A single acidic residue, an aspartate, stands out on the face of this target where the binder docks, because its neighbours are mostly small or oily side chains. The target is a KEOPS complex subunit from Candidatus Verstraetearchaeota archaeon, and the sequence shown may be only one of its domains.

Target sequence: MKERAKATPKVSVFAVLEFHYEKAEDAEIVAKTVSPDNLNLPKGLSICTALHGKLVKVEVVNRRGIASARATLDDLISSIQLAEATLQAVKT

The binder is a nanobody of 113 residues, numbered here straight along the chain. It begins as:

Starting binder: DVQLQASGGGSVQAGGSLRLSCVASQNISRLLSTGWYRQVPGSQRERVALILRRRTFYAGSVEGRFTISRDNAKNSIYLQMNNLKPEDSAVYYCRALSSGEYWGQGTQVTVSS

In silico complex, binder last:
Amino acid sequence: MKERAKATPKVSVFAVLEFHYEKAEDAEIVAKTVSPDNLNLPKGLSICTALHGKLVKVEVVNRRGIASARATLDDLISSIQLAEATLQAVKT
Amino acid sequence: DVQLQASGGGSVQAGGSLRLSCVASQNISRLLSTGWYRQVPGSQRERVALILRRRTFYAGSVEGRFTISRDNAKNSIYLQMNNLKPEDSAVYYCRALSSGEYWGQGTQVTVSS
């Protein structure tokens, strides 16, 4: 069944990402790296990062549509990938 | 490929200062992760200081005494080490991440009592 939509439907997305680390120091680095600066977040976007010992919890509220929500999550995951590559233990 | 050349190590008395330098062979302005690590023989390398994106992080044992900085115009990463302690004696390595992982060759720091 196809509902008649207005020109640009705005989907709101609520996402929670949890990242578990073996060391509290690593979790702190990740939490600070993925936290927004508190500047330049567009209207309708909220990102809250909480640190609970070895757990980093990121709550995202995006009221700017699904394309914006995807971009937000992609940027967040990319930042986490960089932090984790940086924190990986030295082997050789 | 990025080649990193570390220098500035040496022997100092406890309480002294040293400044380590790490010069890259190529432009480092696009590197999002750089840092200094240290290793005592028989142990794993440990993180000392990081620049990750635009934020700095320090090991608890060096916080307040060491300062990492970066000069993109000189393709260089620095570690200013103040109030050195015998426990800081190690080989210090600079590290950079980009499309790959790159390490400097290390510079020895020896702190005497």

That aspartate is the target's Asp26, and the binder's framework residue Arg47 forms a salt bridge with it. Around it lie the target's Ile29, Lys32, Thr33, Leu82, Ala83, Ala85 and Thr86, on helices, and a loop running from Gln88 to Lys91. The binder covers them with its three variable loops (CDR1, CDR2 and CDR3) and a few framework residues. All structures and outcomes here are computed, not measured: they come from predicted complexes judged at the interface. Each round alters the baseline, the best design so far, and only a predicted improvement replaces it.

## Round 1: R55P

Binding to the target under R55P is predicted to be impaired, so the baseline stays. Arg55 sits in the binder's CDR2, where its side chain hydrogen-bonds to the backbone of the target's Lys32 and Ser35 and lies against Lys32. Pro55 has no clear modelled placement. Proline's rigid ring may disturb the loop, though the loss of arginine's contacts could matter as well.

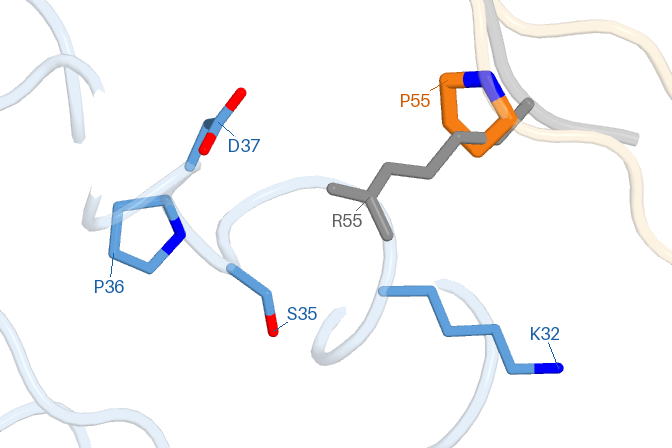
R55P in close-up, with the old side chain in gray, the new one in orange and the target's Lys32, Ser35, Pro36 and Asp37 in blue. Here and below, any dashes link polar atoms that lie close in one sampled model; the text follows the consensus of the predictions, so the two can differ.

## Round 2: L31F

Once L31F is made, the interaction with the target is predicted to be preserved, about as in the baseline, which is kept. Leu31 belongs to CDR1 but has no lasting contact with the target, and neither does Phe31. Swapping one oily side chain for a larger, aromatic one probably matters little where the target is out of reach.

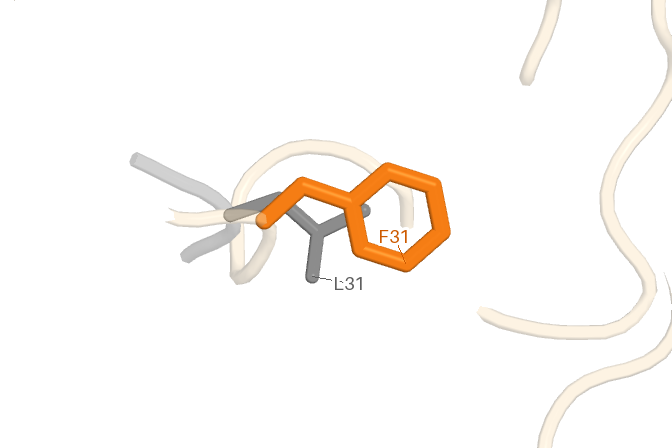
L31F in close-up, with no target residue near enough to be drawn.

## Round 3: L52Y

The L52Y variant is predicted to lose a great deal of affinity for the target, and the baseline stands. Leu52, in CDR2, nestles against the target's Thr33, Leu82 and Ala83. The model finds no dependable position for Tyr52. A likely reason is size: the bulky, polar-tipped ring may not fit where leucine did.

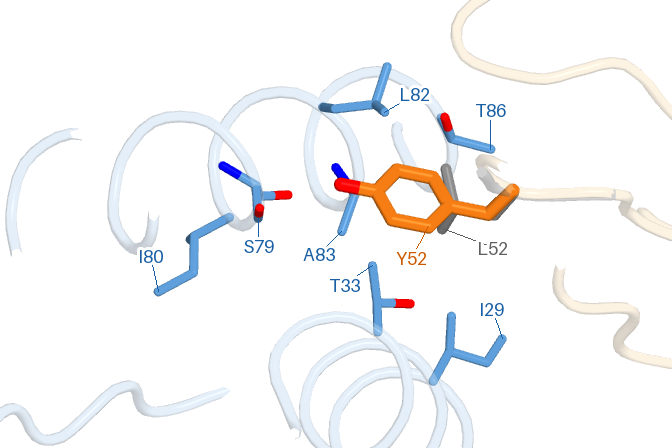
L52Y, laid onto the earlier design's pose, near the target's Ile29, Thr33, Ser79, Ile80, Leu82, Ala83 and Thr86.

## Round 4: L52R

When L52R is introduced, the complex with the target is predicted to be far weaker, and the baseline is unchanged. The position is the one just tested, where leucine meets Thr33, Leu82 and Ala83 of the target. Arg52 also lacks a reliable modelled placement. Here the inferred problem is charge, since a long cationic side chain gains little from a largely oily patch.

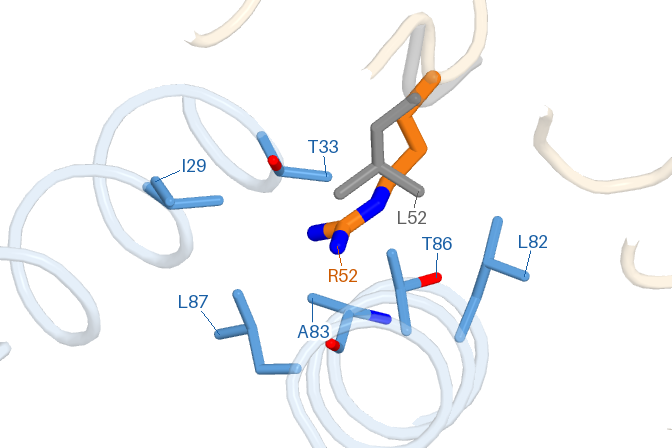
L52R, laid onto the earlier design's pose, near the target's Ile29, Thr33, Leu82, Ala83, Thr86 and Leu87.

## Round 5: S33L

In silico, the S33L variant's affinity declines sharply relative to the baseline, which carries on. Ser33, in CDR1, both touches the target's Thr86 and hydrogen-bonds to it. Leu33 cannot be placed with confidence. Leucine has no hydroxyl, so it cannot make that hydrogen bond, which plausibly accounts for part of the loss.

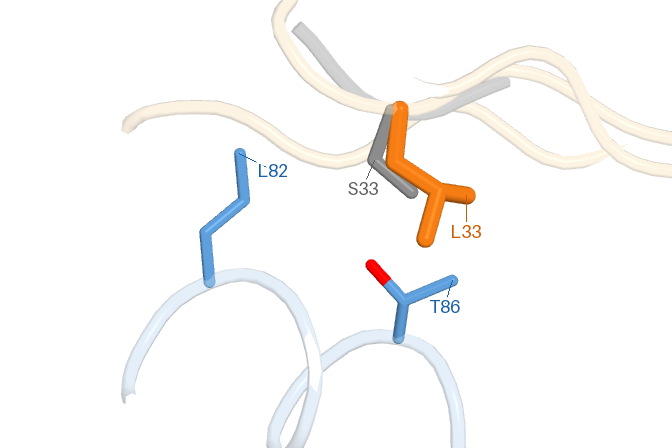
S33L, laid onto the earlier design's pose, near the target's Leu82 and Thr86.

## Round 6: L32K and L52I

When L32K and L52I are modelled together, the complex with the target is predicted to be stabilized, and this pair becomes the baseline. In CDR1, Lys32 still lies against the target's Leu82, as Leu32 did. In CDR2, Ile52 rests on Leu82 and Thr86, where Leu52 had touched Thr33, Leu82 and Ala83.

Elsewhere, the binder's Tyr37 loses a hydrogen bond to the backbone of Thr86, and Arg95 loses its bond to the backbone of Ala85 and its packing on Thr86. The contacts therefore don't explain the gain, and it can't be assigned to either replacement.

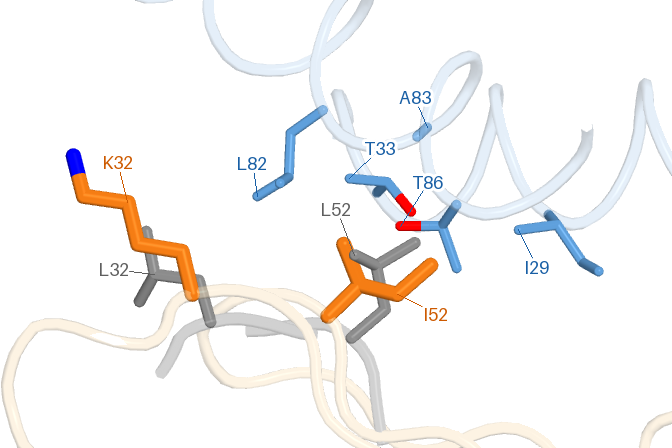
L52I and L32K in close-up, with the target's Ile29, Thr33, Leu82, Ala83 and Thr86.

## Round 7: S33T, L50F and F57Y

Binding to the target under S33T, L50F and F57Y is predicted to be severely impaired, so the baseline holds. Before the change, Ser33 contacts the target's Leu82 and hydrogen-bonds to Thr86, Leu50 in CDR2 covers Thr86, and Phe57, also in CDR2, covers Ile29 and Lys32. None of the three new side chains has a trustworthy placement. Added bulk at all three positions may be hard to accommodate, but the round can't say which one hurts most.

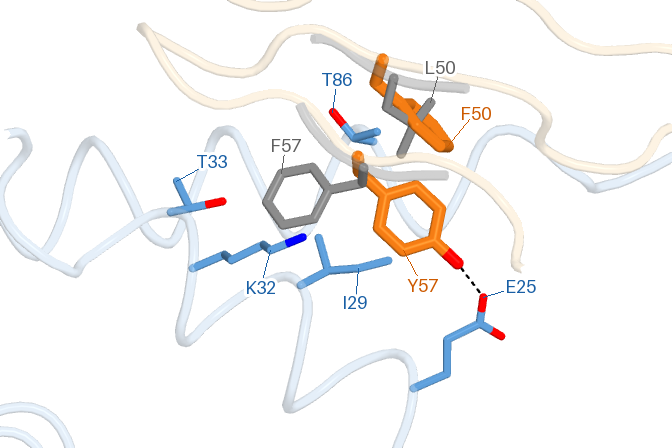
F57Y and L50F in close-up, with the target's Glu25, Ile29, Lys32, Thr33 and Thr86.

## Round 8: S33T and F57V

Once S33T and F57V are made, the interaction with the target is predicted to be undermined, and the baseline remains. Thr33 keeps only faint contact with the target's Leu82 and Thr86, without serine's hydrogen bond. Val57 still meets Lys32 but no longer Ile29, plausibly because it is smaller than phenylalanine.

The binder's Arg47 now reaches Ile29, while Leu50 leaves Thr86 and Arg55 drops its hydrogen bond to the backbone of Lys32. The two replacements can't be separated.

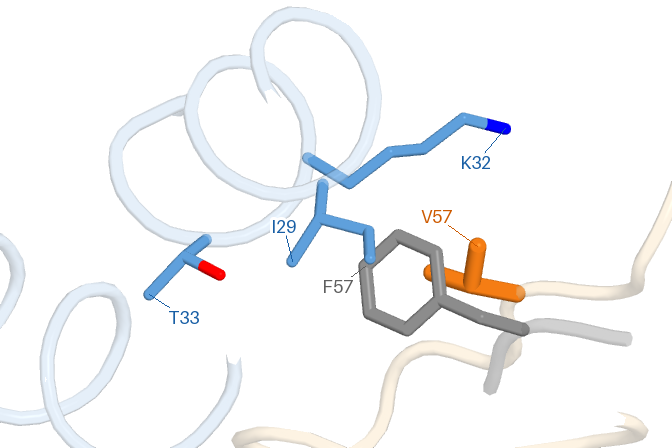
F57V in close-up, with the target's Ile29, Lys32 and Thr33.

## Round 9: S33G, L50V and E101Q

The variant carrying S33G, L50V and E101Q is predicted to lose much of its affinity for the target, and the baseline is retained. Gly33 has no side chain to replace serine's hydrogen bond to Thr86, and Val50 is a smaller stand-in for the leucine that covered the same threonine. In CDR3, Glu101 had only grazed the target's Ala89. The model is unsure where any of the new residues sit, so blame can't be divided among them.

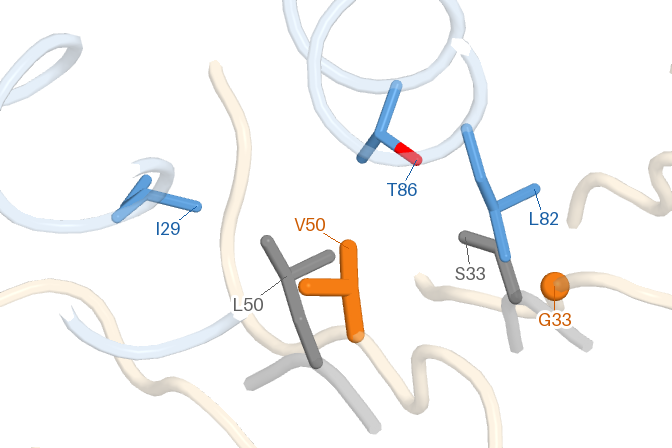
S33G and L50V in close-up, with the target's Ile29, Leu82 and Thr86.

## Round 10: F57S and R95N

When F57S and R95N are introduced, the complex with the target is predicted to be weaker, and the baseline is kept. Ser57 only brushes the target's Ile29 and Lys32, which Phe57 covered well. In CDR3, Asn95 only brushes Ala89, where Arg95 had packed. Both new side chains are shorter, which probably explains the thinner contact. Arg47 and Leu50 newly touch Ile29, and Glu101 settles on Ala89, but these gains don't make up the difference.

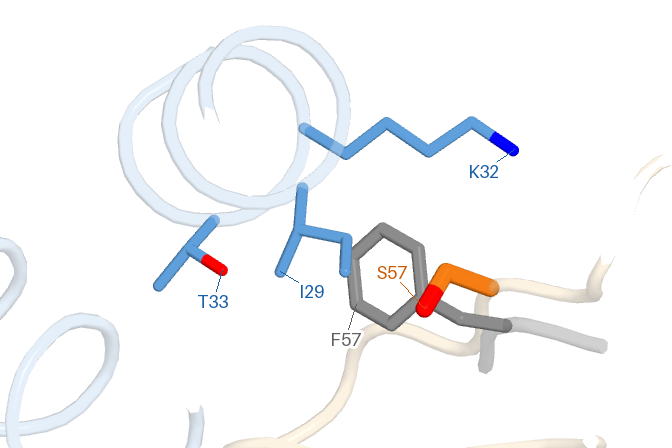
F57S in close-up, with the target's Ile29, Lys32 and Thr33.

## Round 11: K32M, S33I and R53Y

In silico, the affinity of the variant with K32M, S33I and R53Y declines steeply relative to the baseline, which is unchanged. Arg53, in CDR2, had formed a salt bridge with the target's Asp75, hydrogen-bonded to Ser79 and packed on Ser79 and Leu82. Tyr53 carries no positive charge to pair with Asp75, and Ile33 has no hydroxyl for Thr86. Either loss could contribute, but no new side chain is placed clearly and the three changes came together.

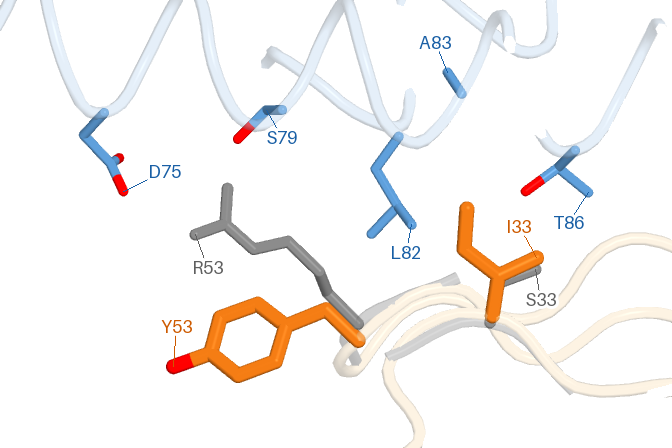
R53Y and S33I, laid onto the earlier design's pose, near the target's Asp75, Ser79, Leu82, Ala83 and Thr86.

## Round 12: R53K, R55N and E101D

When R53K, R55N and E101D are modelled, the complex with the target is predicted to be stabilized, and the trio joins the baseline. Lys53 keeps the positive charge, the hydrogen bond to the target's Ser79 and the packing on Leu82. It also gains a hydrogen bond to the backbone of Thr33, but gives up the salt bridge with Asp75.

Asn55 merely grazes Lys32 and Thr33, losing Arg55's backbone hydrogen bonds and its salt bridge with Asp37. Asp101 shifts its light touch from Ala89 to Lys91. Arg95 regains a hydrogen bond to the backbone of Ala85, and Trp103 meets Ala89. These mixed changes don't show which replacement helps.

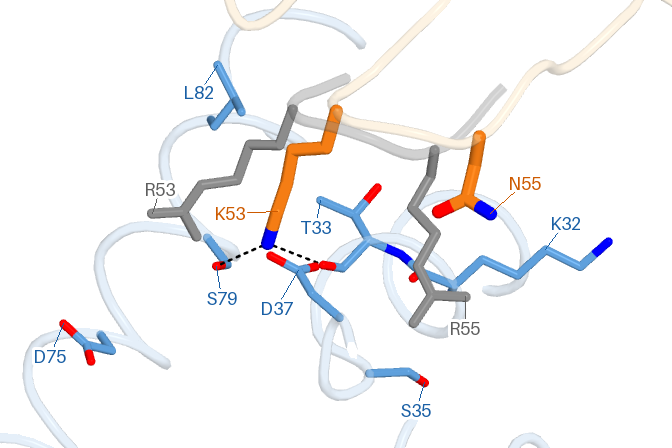
R53K and R55N in close-up, with the target's Lys32, Thr33, Ser35, Asp37, Asp75, Ser79 and Leu82.

## Round 13: R95P

Binding to the target under R95P is predicted to be impaired, and the baseline stays in place. The side chain of Arg95 hydrogen-bonds to the backbone of the target's Ala85 and Thr86 and packs on Ala89. Pro95 has no steady contact at all, probably because it lacks a long, polar side chain. Tyr37 gains packing on Val90, while Leu97 loses its contact with Ala85.

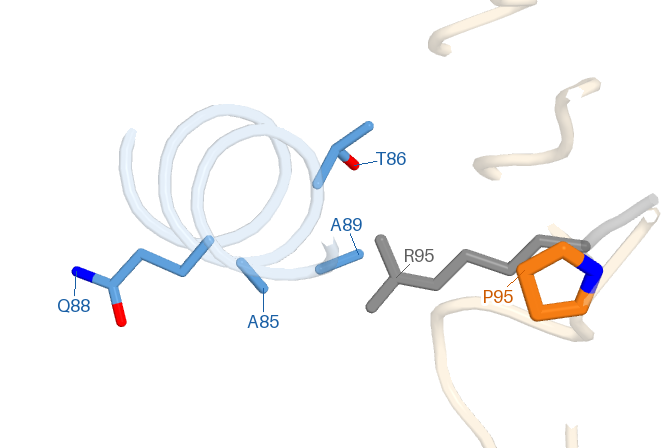
R95P in close-up, with the target's Ala85, Thr86, Gln88 and Ala89.

## Round 14: R95G

Once R95G is made, the interaction with the target is predicted to be undermined, so the baseline carries over. Gly95, with no side chain, makes none of arginine's contacts with Ala85, Thr86 and Ala89. Tyr37 again picks up Val90. As with proline, the missing reach and polarity are the likeliest cause.

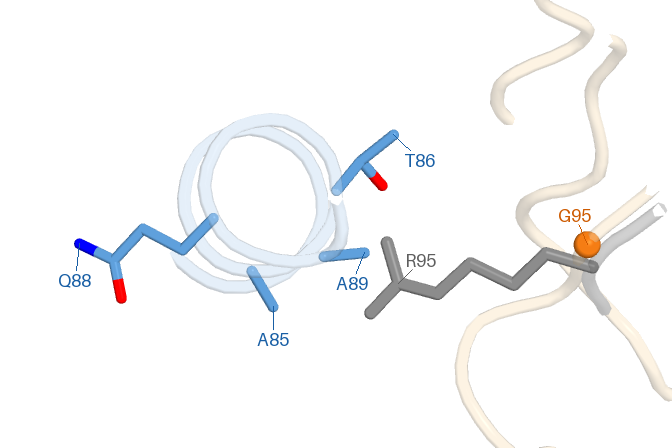
R95G in close-up, with the target's Ala85, Thr86, Gln88 and Ala89.

## Round 15: R95L and L97K

The variant with R95L and L97K is predicted to lose a large share of its affinity for the target, and the baseline stands. Leu95 keeps the packing on Ala89 but, being nonpolar, can't replace the hydrogen bonds to the backbone of Ala85 and Thr86. Lys97 still touches Ala85 and Thr86, as Leu97 did.

Ser33, Ile52 and Asp101 even gain packing, on Thr86, Ala83 and Ala89 in turn. Contacts alone don't account for so large a drop, and the two changes can't be told apart.

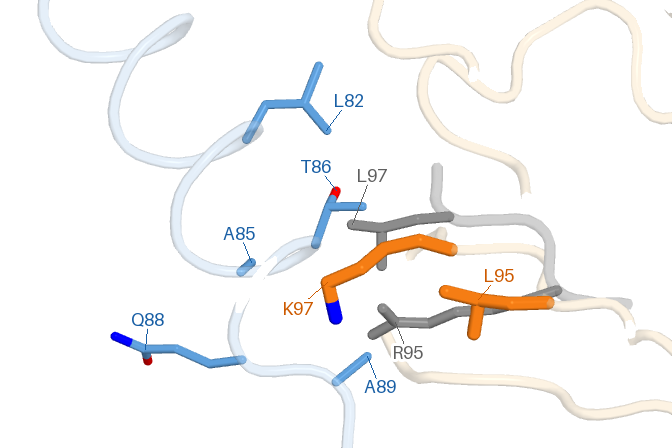
R95L and L97K in close-up, with the target's Leu82, Ala85, Thr86, Gln88 and Ala89.

## Round 16: S33Q and L97Y

When S33Q and L97Y are introduced, the complex with the target is predicted to be much weaker, leaving the baseline as it was. Gln33 just skims Leu82 and Thr86 and loses serine's hydrogen bond. Tyr97 packs on Leu82 and Ala85 but not Thr86. The larger side chains may push their surroundings aside: Leu50 and Ile52 both lose Thr86, and Phe57 loses Lys32. New contacts from Tyr37 and Arg47 don't offset this.

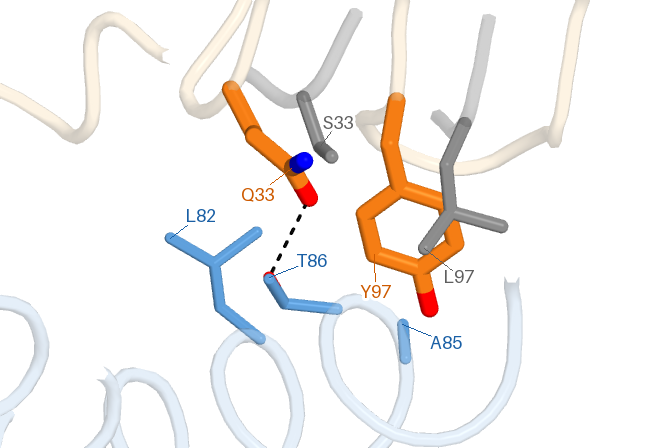
L97Y and S33Q in close-up, with the target's Leu82, Ala85 and Thr86.

## Round 17: L97I

In silico, the L97I variant's affinity improves over the baseline, and L97I is carried forward. Leu97, in CDR3, packs on the target's Ala85 and Thr86; Ile97 keeps both and adds Leu82. Ser33 also packs on Thr86, and Ile52 reaches Ala83. The side chain stays oily and similar in size, so a slightly better fit of its shape is a reasonable inference.

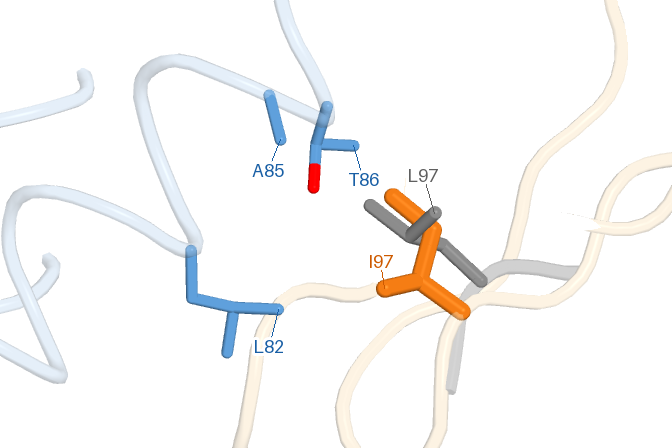
L97I in close-up, with the target's Leu82, Ala85 and Thr86.

## Round 18: N55Y and R95L

When N55Y and R95L are modelled, the complex with the target is predicted to be strongly destabilized, and the baseline is kept. Tyr55 packs on Lys32 and Thr33, which Asn55 only grazed. Leu95 retains Ala89 but loses arginine's hydrogen bonds to the backbone of Ala85, Thr86 and Gln88, a likely cost of removing its polar group.

Arg47 also loses its bond to the backbone of Leu87 and comes near the like-charged Lys23. The fuller contact at position 55 doesn't rescue the pair.

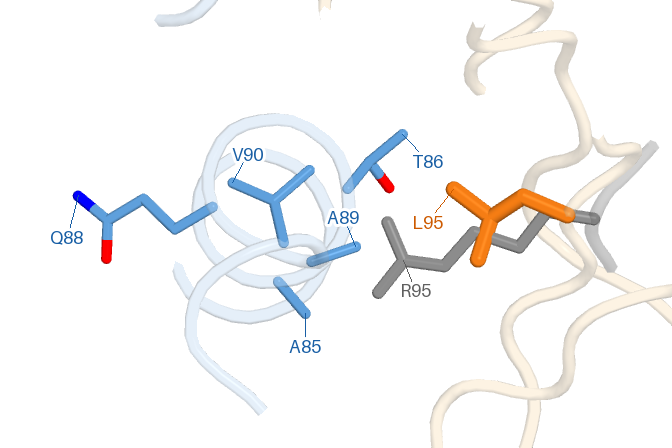
R95L in close-up, with the target's Ala85, Thr86, Gln88, Ala89 and Val90.

## Round 19: N55Q, F57R and Y58H

Binding to the target under N55Q, F57R and Y58H is predicted to be badly impaired, and the baseline is unchanged. Arg57 still packs on Lys32 but loses Ile29, and its positive charge now sits close to that of Lys32, a plausible source of repulsion. Gln55 barely meets Lys32, and His58 loses the faint touch Tyr58 had on Glu25. The three effects remain entangled.

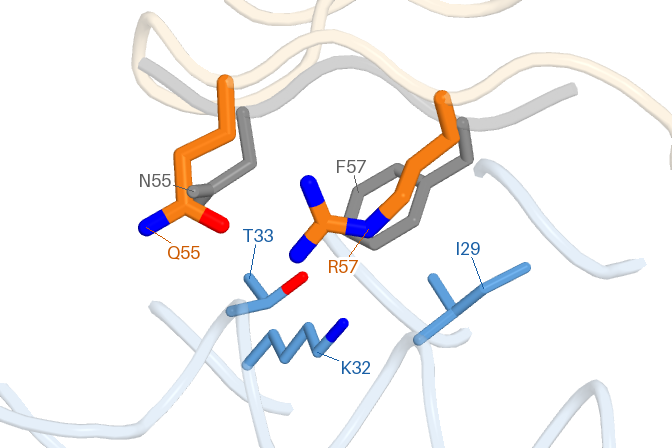
F57R and N55Q in close-up, with the target's Ile29, Lys32 and Thr33.

## The final design

The best design is the one reached with L97I. It carries L32K, L52I, R53K, R55N, L97I and E101D, and is predicted to bind far better than the start.

Final binder: DVQLQASGGGSVQAGGSLRLSCVASQNISRLKSTGWYRQVPGSQRERVALIIKRNTFYAGSVEGRFTISRDNAKNSIYLQMNNLKPEDSAVYYCRAISSGDYWGQGTQVTVSS

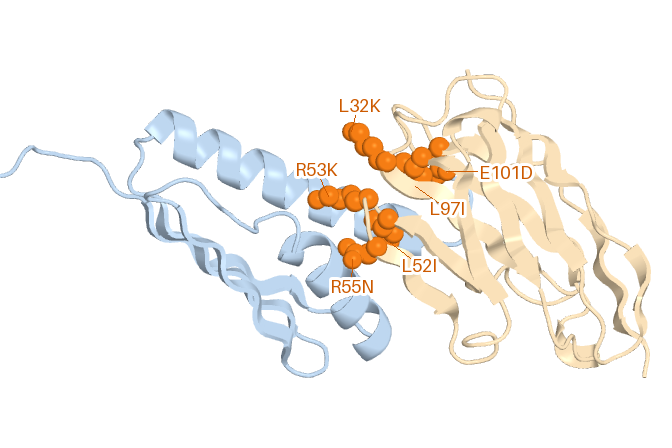
The whole final complex, with the target pale blue, the binder pale orange and the side chains that differ from the start shown as orange spheres.

## What this target wants from a binder

The predictions favor an oily, medium-sized centre. At position 52, leucine and isoleucine serve against the target's Thr33, Leu82 and Ala83, whereas tyrosine and arginine each fail badly alone. Isoleucine's own benefit is unproven, since it arrived with L32K. At position 97, isoleucine is favored over leucine on its own evidence; lysine and tyrosine appear only in losing combinations.

Beside that centre, the predictions favor a small hydroxyl side chain at 33, facing Thr86. Leucine fails there alone, and threonine, glycine, isoleucine and glutamine all belong to losing sets.

Position 95 favors arginine, whose side chain reaches the backbone of Ala85, Thr86 and Gln88. Proline and glycine each weaken binding alone, and asparagine and leucine do no better in company.

At the edge, Phe57 is best left to cover Ile29 and Lys32, since every set that changes it loses; a positive charge beside Lys32 looks especially unwise. A positive side chain at 53 suits Ser79 and the nearby acidic residues, and the final model pairs Lys53 with Asp37. Position 55 tolerates asparagine within a winning set, but proline is disfavored.

Arg47, never replaced, bridges Glu25 and Asp26 in the final model and seems worth keeping. Position 31 offers little leverage, at least for the one change tried.